Biochemist: The target is an SCP2 domain-containing protein from Archaea: MVGIINNKGDKGSKETLMNAIERFNEKCKTDEKLRNELRDVVKKVNIEIIDDKNYCFVLKNAMISGFDEGTVEKPDITIISNRETINGLMKKEISPFKAYATGKIKIKGSLMDLLRLKEFLN
The starting minibinder is: SEREELIEAMKEAVREMGEVTEKEMIATMRFVMALFGVDDEEELREAREYIRREVKELVEEIFGLLD

A model of the two together, with the target as the first chain:
Amino acid sequence: MVGIINNKGDKGSKETLMNAIERFNEKCKTDEKLRNELRDVVKKVNIEIIDDKNYCFVLKNAMISGFDEGTVEKPDITIISNRETINGLMKKEISPFKAYATGKIKIKGSLMDLLRLKEFLN
Amino acid sequence: SEREELIEAMKEAVREMGEVTEKEMIATMRFVMALFGVDDEEELREAREYIRREVKELVEEIFGLLD
Repeated sequence: MVGIINNKGDKGSKETLMNAIERFNEKCKTDEKLRNELRDVVKKVNIEIIDDKNYCFVLKNAMISGFDEGTVEKPDITIISNRETINGLMKKEISPFKAYATGKIKIKGSLMDLLRLKEFLN
Repeated sequence: SEREELIEAMKEAVREMGEVTEKEMIATMRFVMALFGVDDEEELREAREYIRREVKELVEEIFGLLD
């Protein structure tokens, strides 16, 4: 009868991602530079969390909408990670750039995959 | 010569691919950083420079194969 240590993990990455999305959408409303950088970006996004569930949404007009469980068939971007890394990102214990550079998150897409070609050319 | 013209056309296509790839990766990283609440300008600059360097190295390696 060991009690559950903390039930935050039971709601898992869904609530964490919903909060991140809400903050992202609010930030884009107030940060003109960020909004302009993303204005023409249209991406279908899958987030695959290996030890949790998969999620999807659409980024368009510097706004995320359509957040749901599951994946879309032809995403423009797939972000692959695990619960530990997602939690560390949200707690700001590791930056997204450093997580990407060290392989703790993987970002796949047709153009993003071209950098994997460098490893074959070396 | 025809060979030299072909090689230069291939290099131009590779250069264009590199420009598109760089823009796409920078926009993607900016989005991912914003999703996780990062707006530190030094970190943003570091990420952009890393991506530019990686793409430049890829293009240069491909150019070497065409020579």

Structural biologist: All structures and binding effects here are computed, not measured.

Biochemist: Binder Glu24 pairs with target Lys43 and touches Leu111, while binder Glu41 pairs with target Lys33. With p.Glu24Pro + p.Glu41Gln, should we expect improvement?

Structural biologist: No, expect no meaningful change. Pro24 retains target Leu111, but both salt bridges disappear, suggesting neither is essential. The starting design remains the current lead.

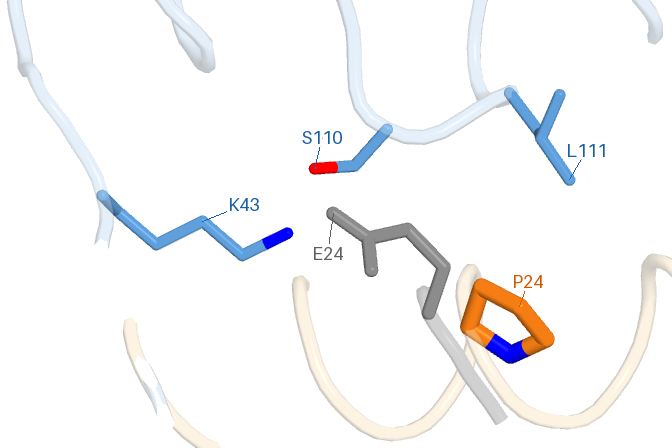
p.Glu24Pro near target Lys43 and Leu111, with the old side chain gray, the new orange and target residues blue. Only one of the repeated predictions is pictured each time, with dashes for its possible hydrogen bonds; a bond that most other predictions lack is treated as absent in the text.

Biochemist: Binder Leu35 contacts target Ala20 and Ile21; binder Phe36 contacts target Ile86, Leu89, Met90 and Pro96. Should I prioritize p.Leu35Lys + p.Phe36Leu?

Structural biologist: No, predicted binding falls sharply, and the binder cannot be placed reliably. Burying a charge and shrinking a hydrophobic anchor could both contribute.

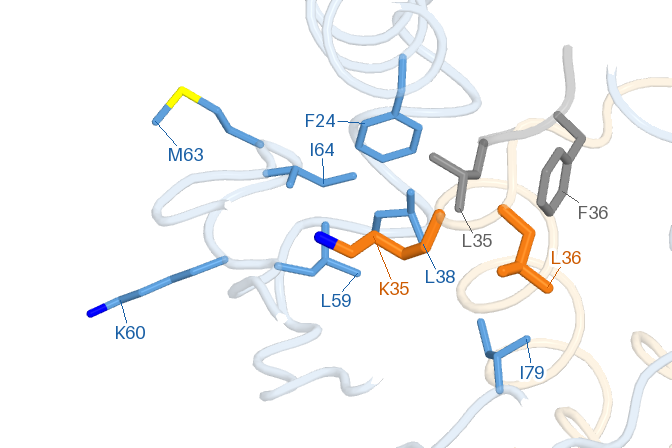
p.Leu35Lys + p.Phe36Leu, overlaid on the earlier pose, with target Phe24, Leu59 and Ile64.

Biochemist: Binder Val32 grazes target Ile79, Pro96, Ile105 and Ile107; binder Leu58 meets target Leu114 and Lys118. Would p.Val32Ile + p.Leu58Ile compromise the hold?

Structural biologist: Unlikely; the predicted hold stays about the same, so neither is kept. Ile32 sits more firmly against target Ile79, Pro96 and Ile107, while Ile58 shifts to target Leu115. Both preserve hydrophobic character, which may explain the tolerance.

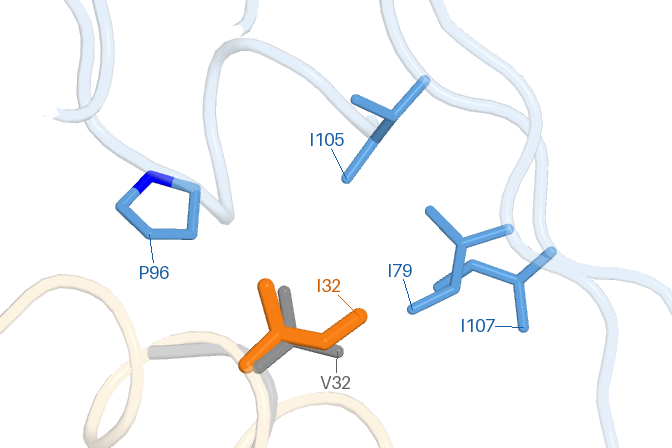
p.Val32Ile among target Ile79, Pro96, Ile105 and Ile107.

Biochemist: Binder Met17 touches target Leu114, and binder Glu43 hydrogen-bonds to target Ser95. Does p.Met17Gln + p.Glu43Asp bind better?

Structural biologist: No, it is predicted to be worse. Neither new residue keeps a steady contact. Glutamine probably suits leucine poorly, and aspartate may be too short to reach the serine.

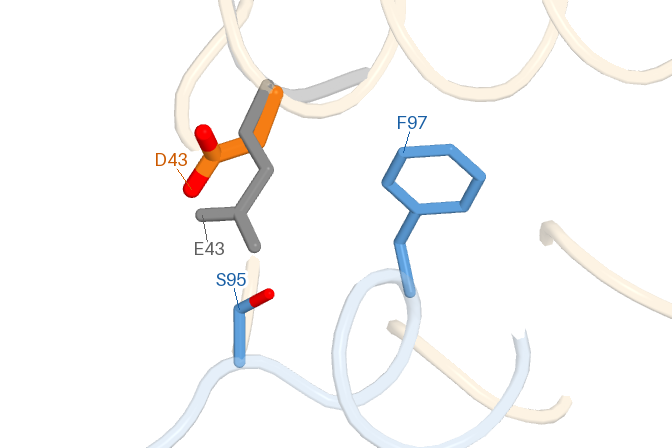
p.Glu43Asp near target Ser95 and Phe97.

Biochemist: Binder Glu46 and Tyr50, in the second helix, both lean on target Phe97. Should we expect a gain from p.Glu46Asp + p.Tyr50Phe?

Structural biologist: No, expect little change, so the current lead stands. Asp46 nearly loses target Phe97, while Phe50 keeps it and adds Tyr100. The tyrosine hydroxyl looks dispensable.

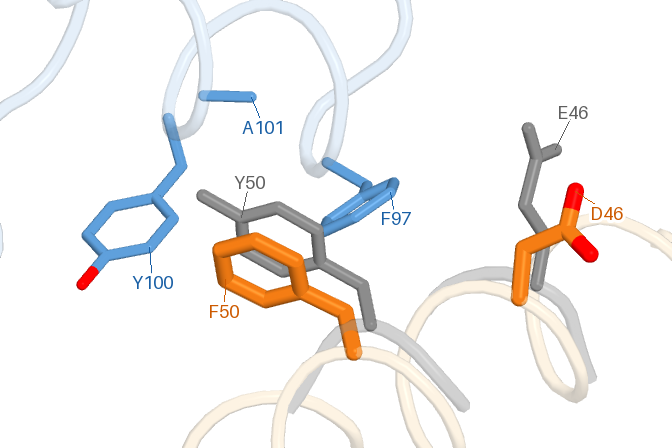
p.Glu46Asp + p.Tyr50Phe beside target Phe97 and Tyr100.

Biochemist: Binder Arg30 touches target Leu34 and pairs with Glu37. Binder Gly37, in the loop, makes a backbone hydrogen bond to target Lys92. Is p.Arg30Ala + p.Gly37Tyr worth prioritizing?

Structural biologist: No, predicted binding drops steeply, with no dependable pose. Alanine cannot form the salt bridge, and tyrosine may strain a turn suited to glycine.

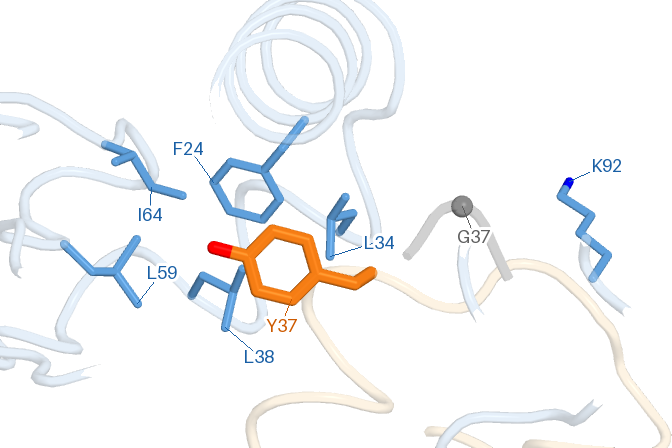
p.Gly37Tyr, overlaid on the earlier pose, with target Phe24, Leu34 and Lys92.

Biochemist: Binder Phe36 occupies the patch around target Leu89, and binder Leu65 touches target Leu121. Would p.Phe36Val + p.Leu65Ala loosen the hold?

Structural biologist: Yes, the predicted hold is much weaker. Val36 retains target Leu89, Met90 and Pro96 but loses Ile86, and Ala65 scarcely reaches target Leu121. Smaller side chains probably leave these surfaces poorly covered.

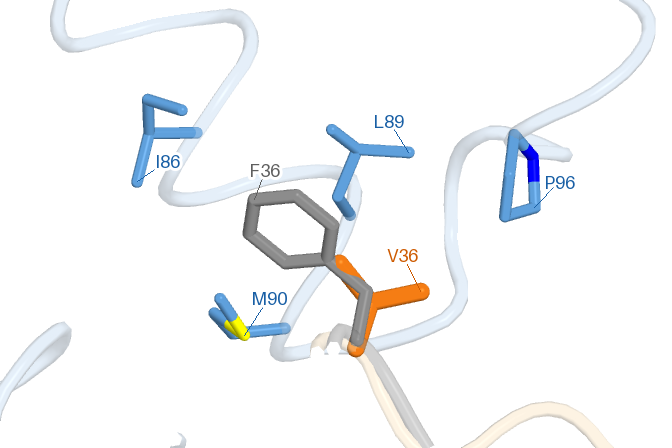
p.Phe36Val with target Ile86, Leu89, Met90 and Pro96.

Biochemist: Binder Ala27 only brushes target Leu38 and Val41, while binder Tyr50 rests on target Phe97. Is binding better with p.Ala27Gln + p.Tyr50His?

Structural biologist: Yes, it is predicted to be better, and this variant becomes the current lead. Gln27 reaches target Val41, His50 contacts target Phe97 and Tyr100, and binder Glu24 gains a hydrogen bond to target Ser110. Glutamine's reach may help, but neither replacement is isolated, and Phe50 reached the same rings without an overall gain.

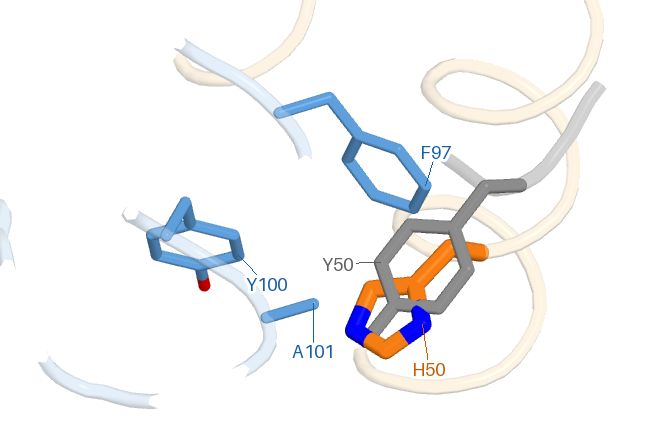
p.Tyr50His beside target Phe97 and Tyr100.

Biochemist: Binder Val55 skims target Leu114; binder Leu58 now contacts target Leu114, Leu115 and Lys118. Should we expect p.Val55Tyr + p.Leu58Asp to improve things?

Structural biologist: No, expect a decline. Tyr55 settles against target Leu114, but Asp58 trades its packing for a salt bridge to target Lys118. That probably compensates poorly for putting charge beside leucines.

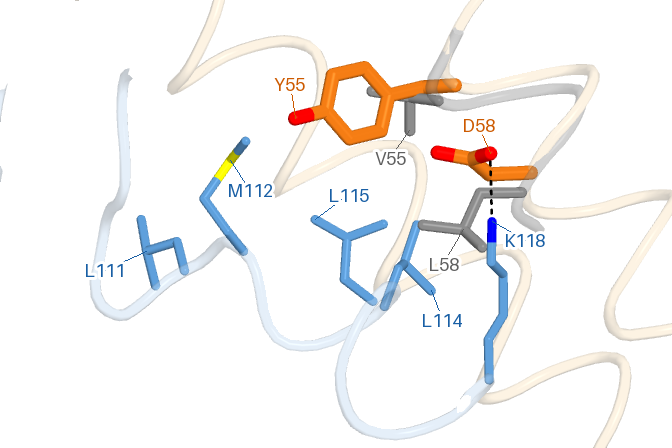
p.Val55Tyr + p.Leu58Asp near target Leu114, Leu115 and Lys118.

Biochemist: Binder Val32 touches target Pro96, and binder Glu61 pairs with target Lys118. Should p.Val32Arg + p.Glu61Arg be a priority?

Structural biologist: No, predicted binding is far poorer and the pose uncertain. Arg32 would bring charge into a hydrophobic site, and Arg61 could repel the target lysine.

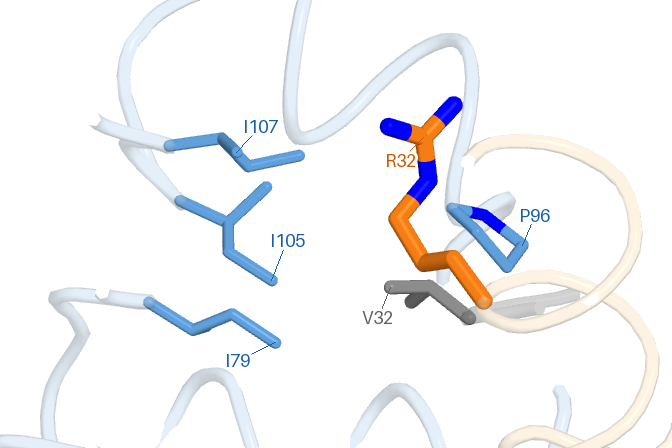
p.Val32Arg with target Ile79, Pro96, Ile105 and Ile107.

Biochemist: Binder Glu43 hydrogen-bonds to target Ser95 and the backbone of Phe97, a residue that binder Ala47 also touches. Would p.Glu43Met + p.Ala47Met compromise the hold?

Structural biologist: Yes, the prediction is weaker. Met43 touches target Ser95 and Met47 touches target Phe97, but the hydrogen bonds vanish. Together with the aspartate variant, this suggests position 43 needs both length and polarity.

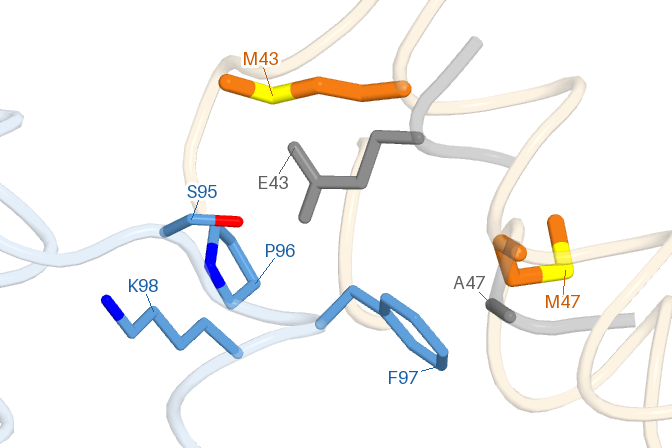
p.Glu43Met + p.Ala47Met near target Ser95 and Phe97.

Biochemist: Binder Glu41 pairs with target Lys33, and binder Val55 just reaches target Leu114. Does p.Glu41Lys + p.Val55Phe bind better?

Structural biologist: No, it is modelled as worse. Lys41 has no steady partner. Phe55 contacts target Leu111 and Leu114, but binder Leu58 and Ile62 each lose a contact. Losing the salt bridge was tolerated earlier, so charge reversal or crowding seems the likelier cause.

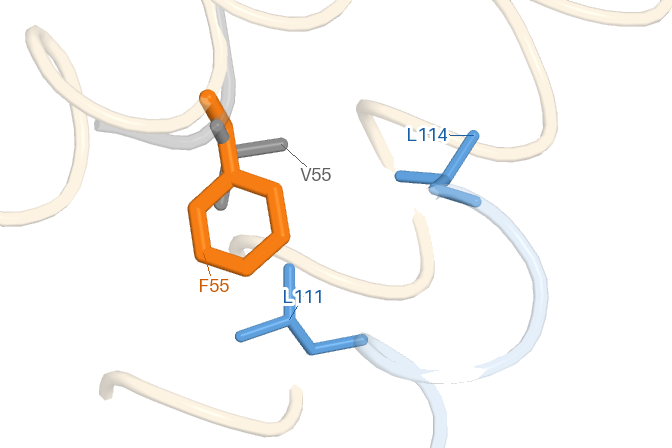
p.Val55Phe beside target Leu111 and Leu114.

Biochemist: Binder Leu58 lies against target Leu114, Leu115 and Lys118, and binder Leu65 against target Lys118 and Leu121. Should we expect improvement from p.Leu58Tyr + p.Leu65Asn?

Structural biologist: No, expect weaker binding. Tyr58 moves to target Leu111, and Asn65 swaps its packing for a hydrogen bond to target Asn122. The leucines probably fit this target helix better.

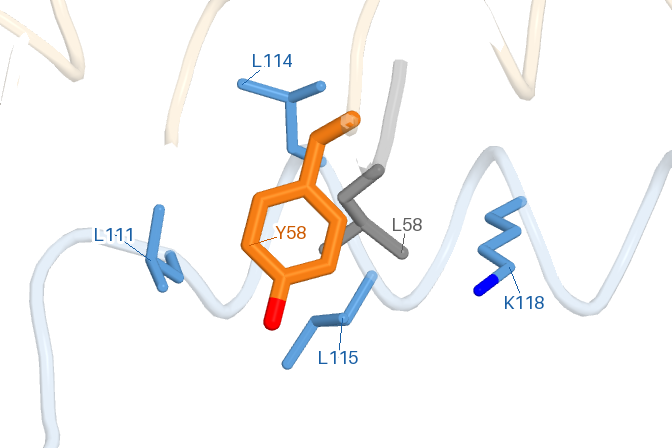
p.Leu58Tyr with target Leu111, Leu114, Leu115 and Lys118.

Biochemist: Binder Met25 contacts target Tyr100 and Leu111, while binder Glu54 hydrogen-bonds to that tyrosine. Should I prioritize p.Met25Tyr + p.Glu54Leu?

Structural biologist: No, predicted binding falls a long way. Tyr25 touches target Leu111 and Met112 and bonds to the former's backbone; Leu54 meets target Leu115. Both abandon target Tyr100, and binder Met17 and Thr21 lose contacts, perhaps because the bulky ring displaces the first helix.

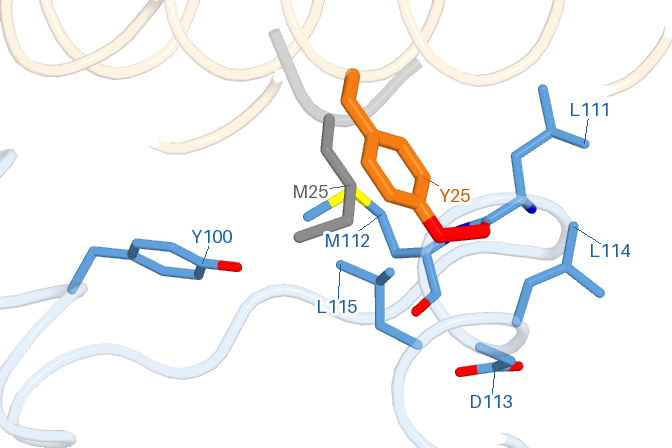
p.Met25Tyr near target Tyr100, Leu111 and Met112.

Biochemist: In the current lead, binder Phe36 touches target Leu89 and Met90, and binder Leu58 the patch around target Leu114. Would p.Phe36Arg + p.Leu58Phe weaken the hold?

Structural biologist: Yes, drastically in the prediction, which yields no trustworthy pose. Arginine probably suits that hydrophobic site badly, though the ring at 58 may contribute.

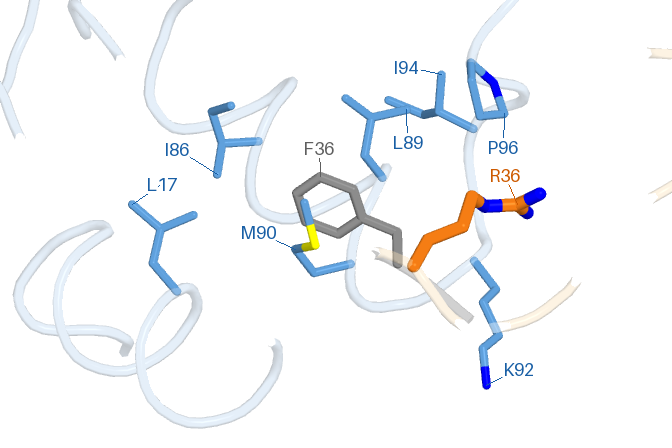
p.Phe36Arg with target Ile86, Leu89 and Met90.

Biochemist: Binder Phe31 nestles among target Phe24, Phe57, Leu59 and Ile64, and binder Glu61 pairs with target Lys118. Is p.Phe31Tyr + p.Glu61Asp a better binder?

Structural biologist: No, it is predicted to be about the same and is not kept. Asp61 preserves the salt bridge. Tyr31 switches to target Leu38, Val41, Lys43 and Ile77, perhaps keeping its hydroxyl out of the pocket while finding comparable packing.

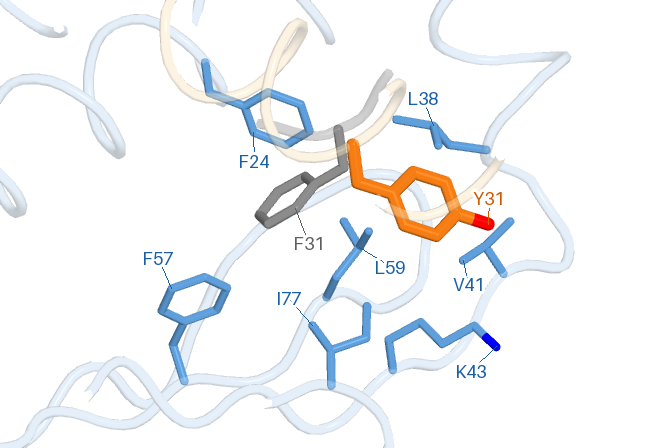
p.Phe31Tyr with target Phe24, Leu38, Val41, Lys43 and Ile77.

Biochemist: Binder Phe31 occupies that same pocket, and binder Val32 touches target Pro96. With p.Phe31Met + p.Val32Ile, should we expect improvement?

Structural biologist: Yes, improvement is expected, making this the current lead. Met31 keeps the pocket contacts, and Ile32 adds target Ile79 and Ile107. Binder Gln27 gains a hydrogen bond to the backbone of target Glu37, and binder Lys23 pairs with target Asp40. Flexible methionine may let the helix settle, but Ile32 brought no gain with a different partner, so the credit stays with the pair.

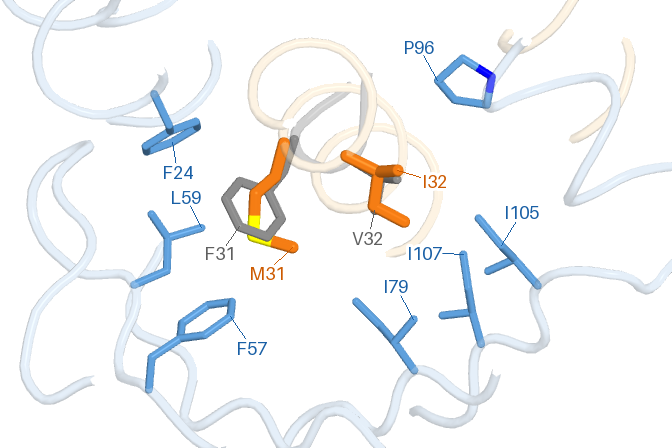
p.Phe31Met + p.Val32Ile among target Phe24, Phe57, Ile79 and Ile107.

Biochemist: Which design is best overall?

Structural biologist: The one carrying p.Ala27Gln + p.Phe31Met + p.Val32Ile + p.Tyr50His, predicted to bind far better than the start: SEREELIEAMKEAVREMGEVTEKEMIQTMRMIMALFGVDDEEELREAREHIRREVKELVEEIFGLLD

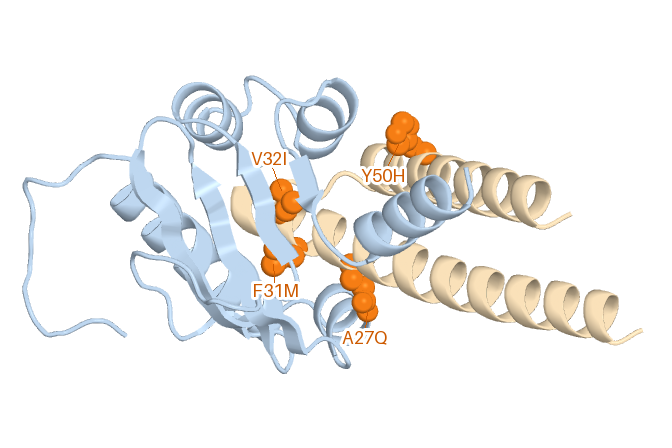
The final complex, with the target pale blue, the binder pale orange and the changed side chains as orange spheres.

Biochemist: What does this target want from a binder?

Structural biologist: The predictions favor a hydrophobic core on the binder's first helix: Met31 in the pocket by target Phe24, Ile32 against target Ile79 and Ile107, Leu35 by target Ala20 and Ile21, and a large ring at 36 against target Leu89 and Met90. They also favor flexible methionines at binder 17 and 25, and aliphatic residues at 58 and 65 along the target's leucine-rich helix.

Around that core, the favored design has binder Gln27 reaching target Val41, Arg30 pairing with target Glu37, and glycine in the loop. Its Glu43 bonds to target Ser95, its His50 and Glu54 engage target Tyr100, and an acid at 61 faces target Lys118.

The predictions argue against charge at binder 32, 35, 36 or 58, shrinking 36 or 65, rings at 25, 55 or 58, and reversing the acids at 41 and 61. Because replacements came in pairs, each single-position preference remains an inference.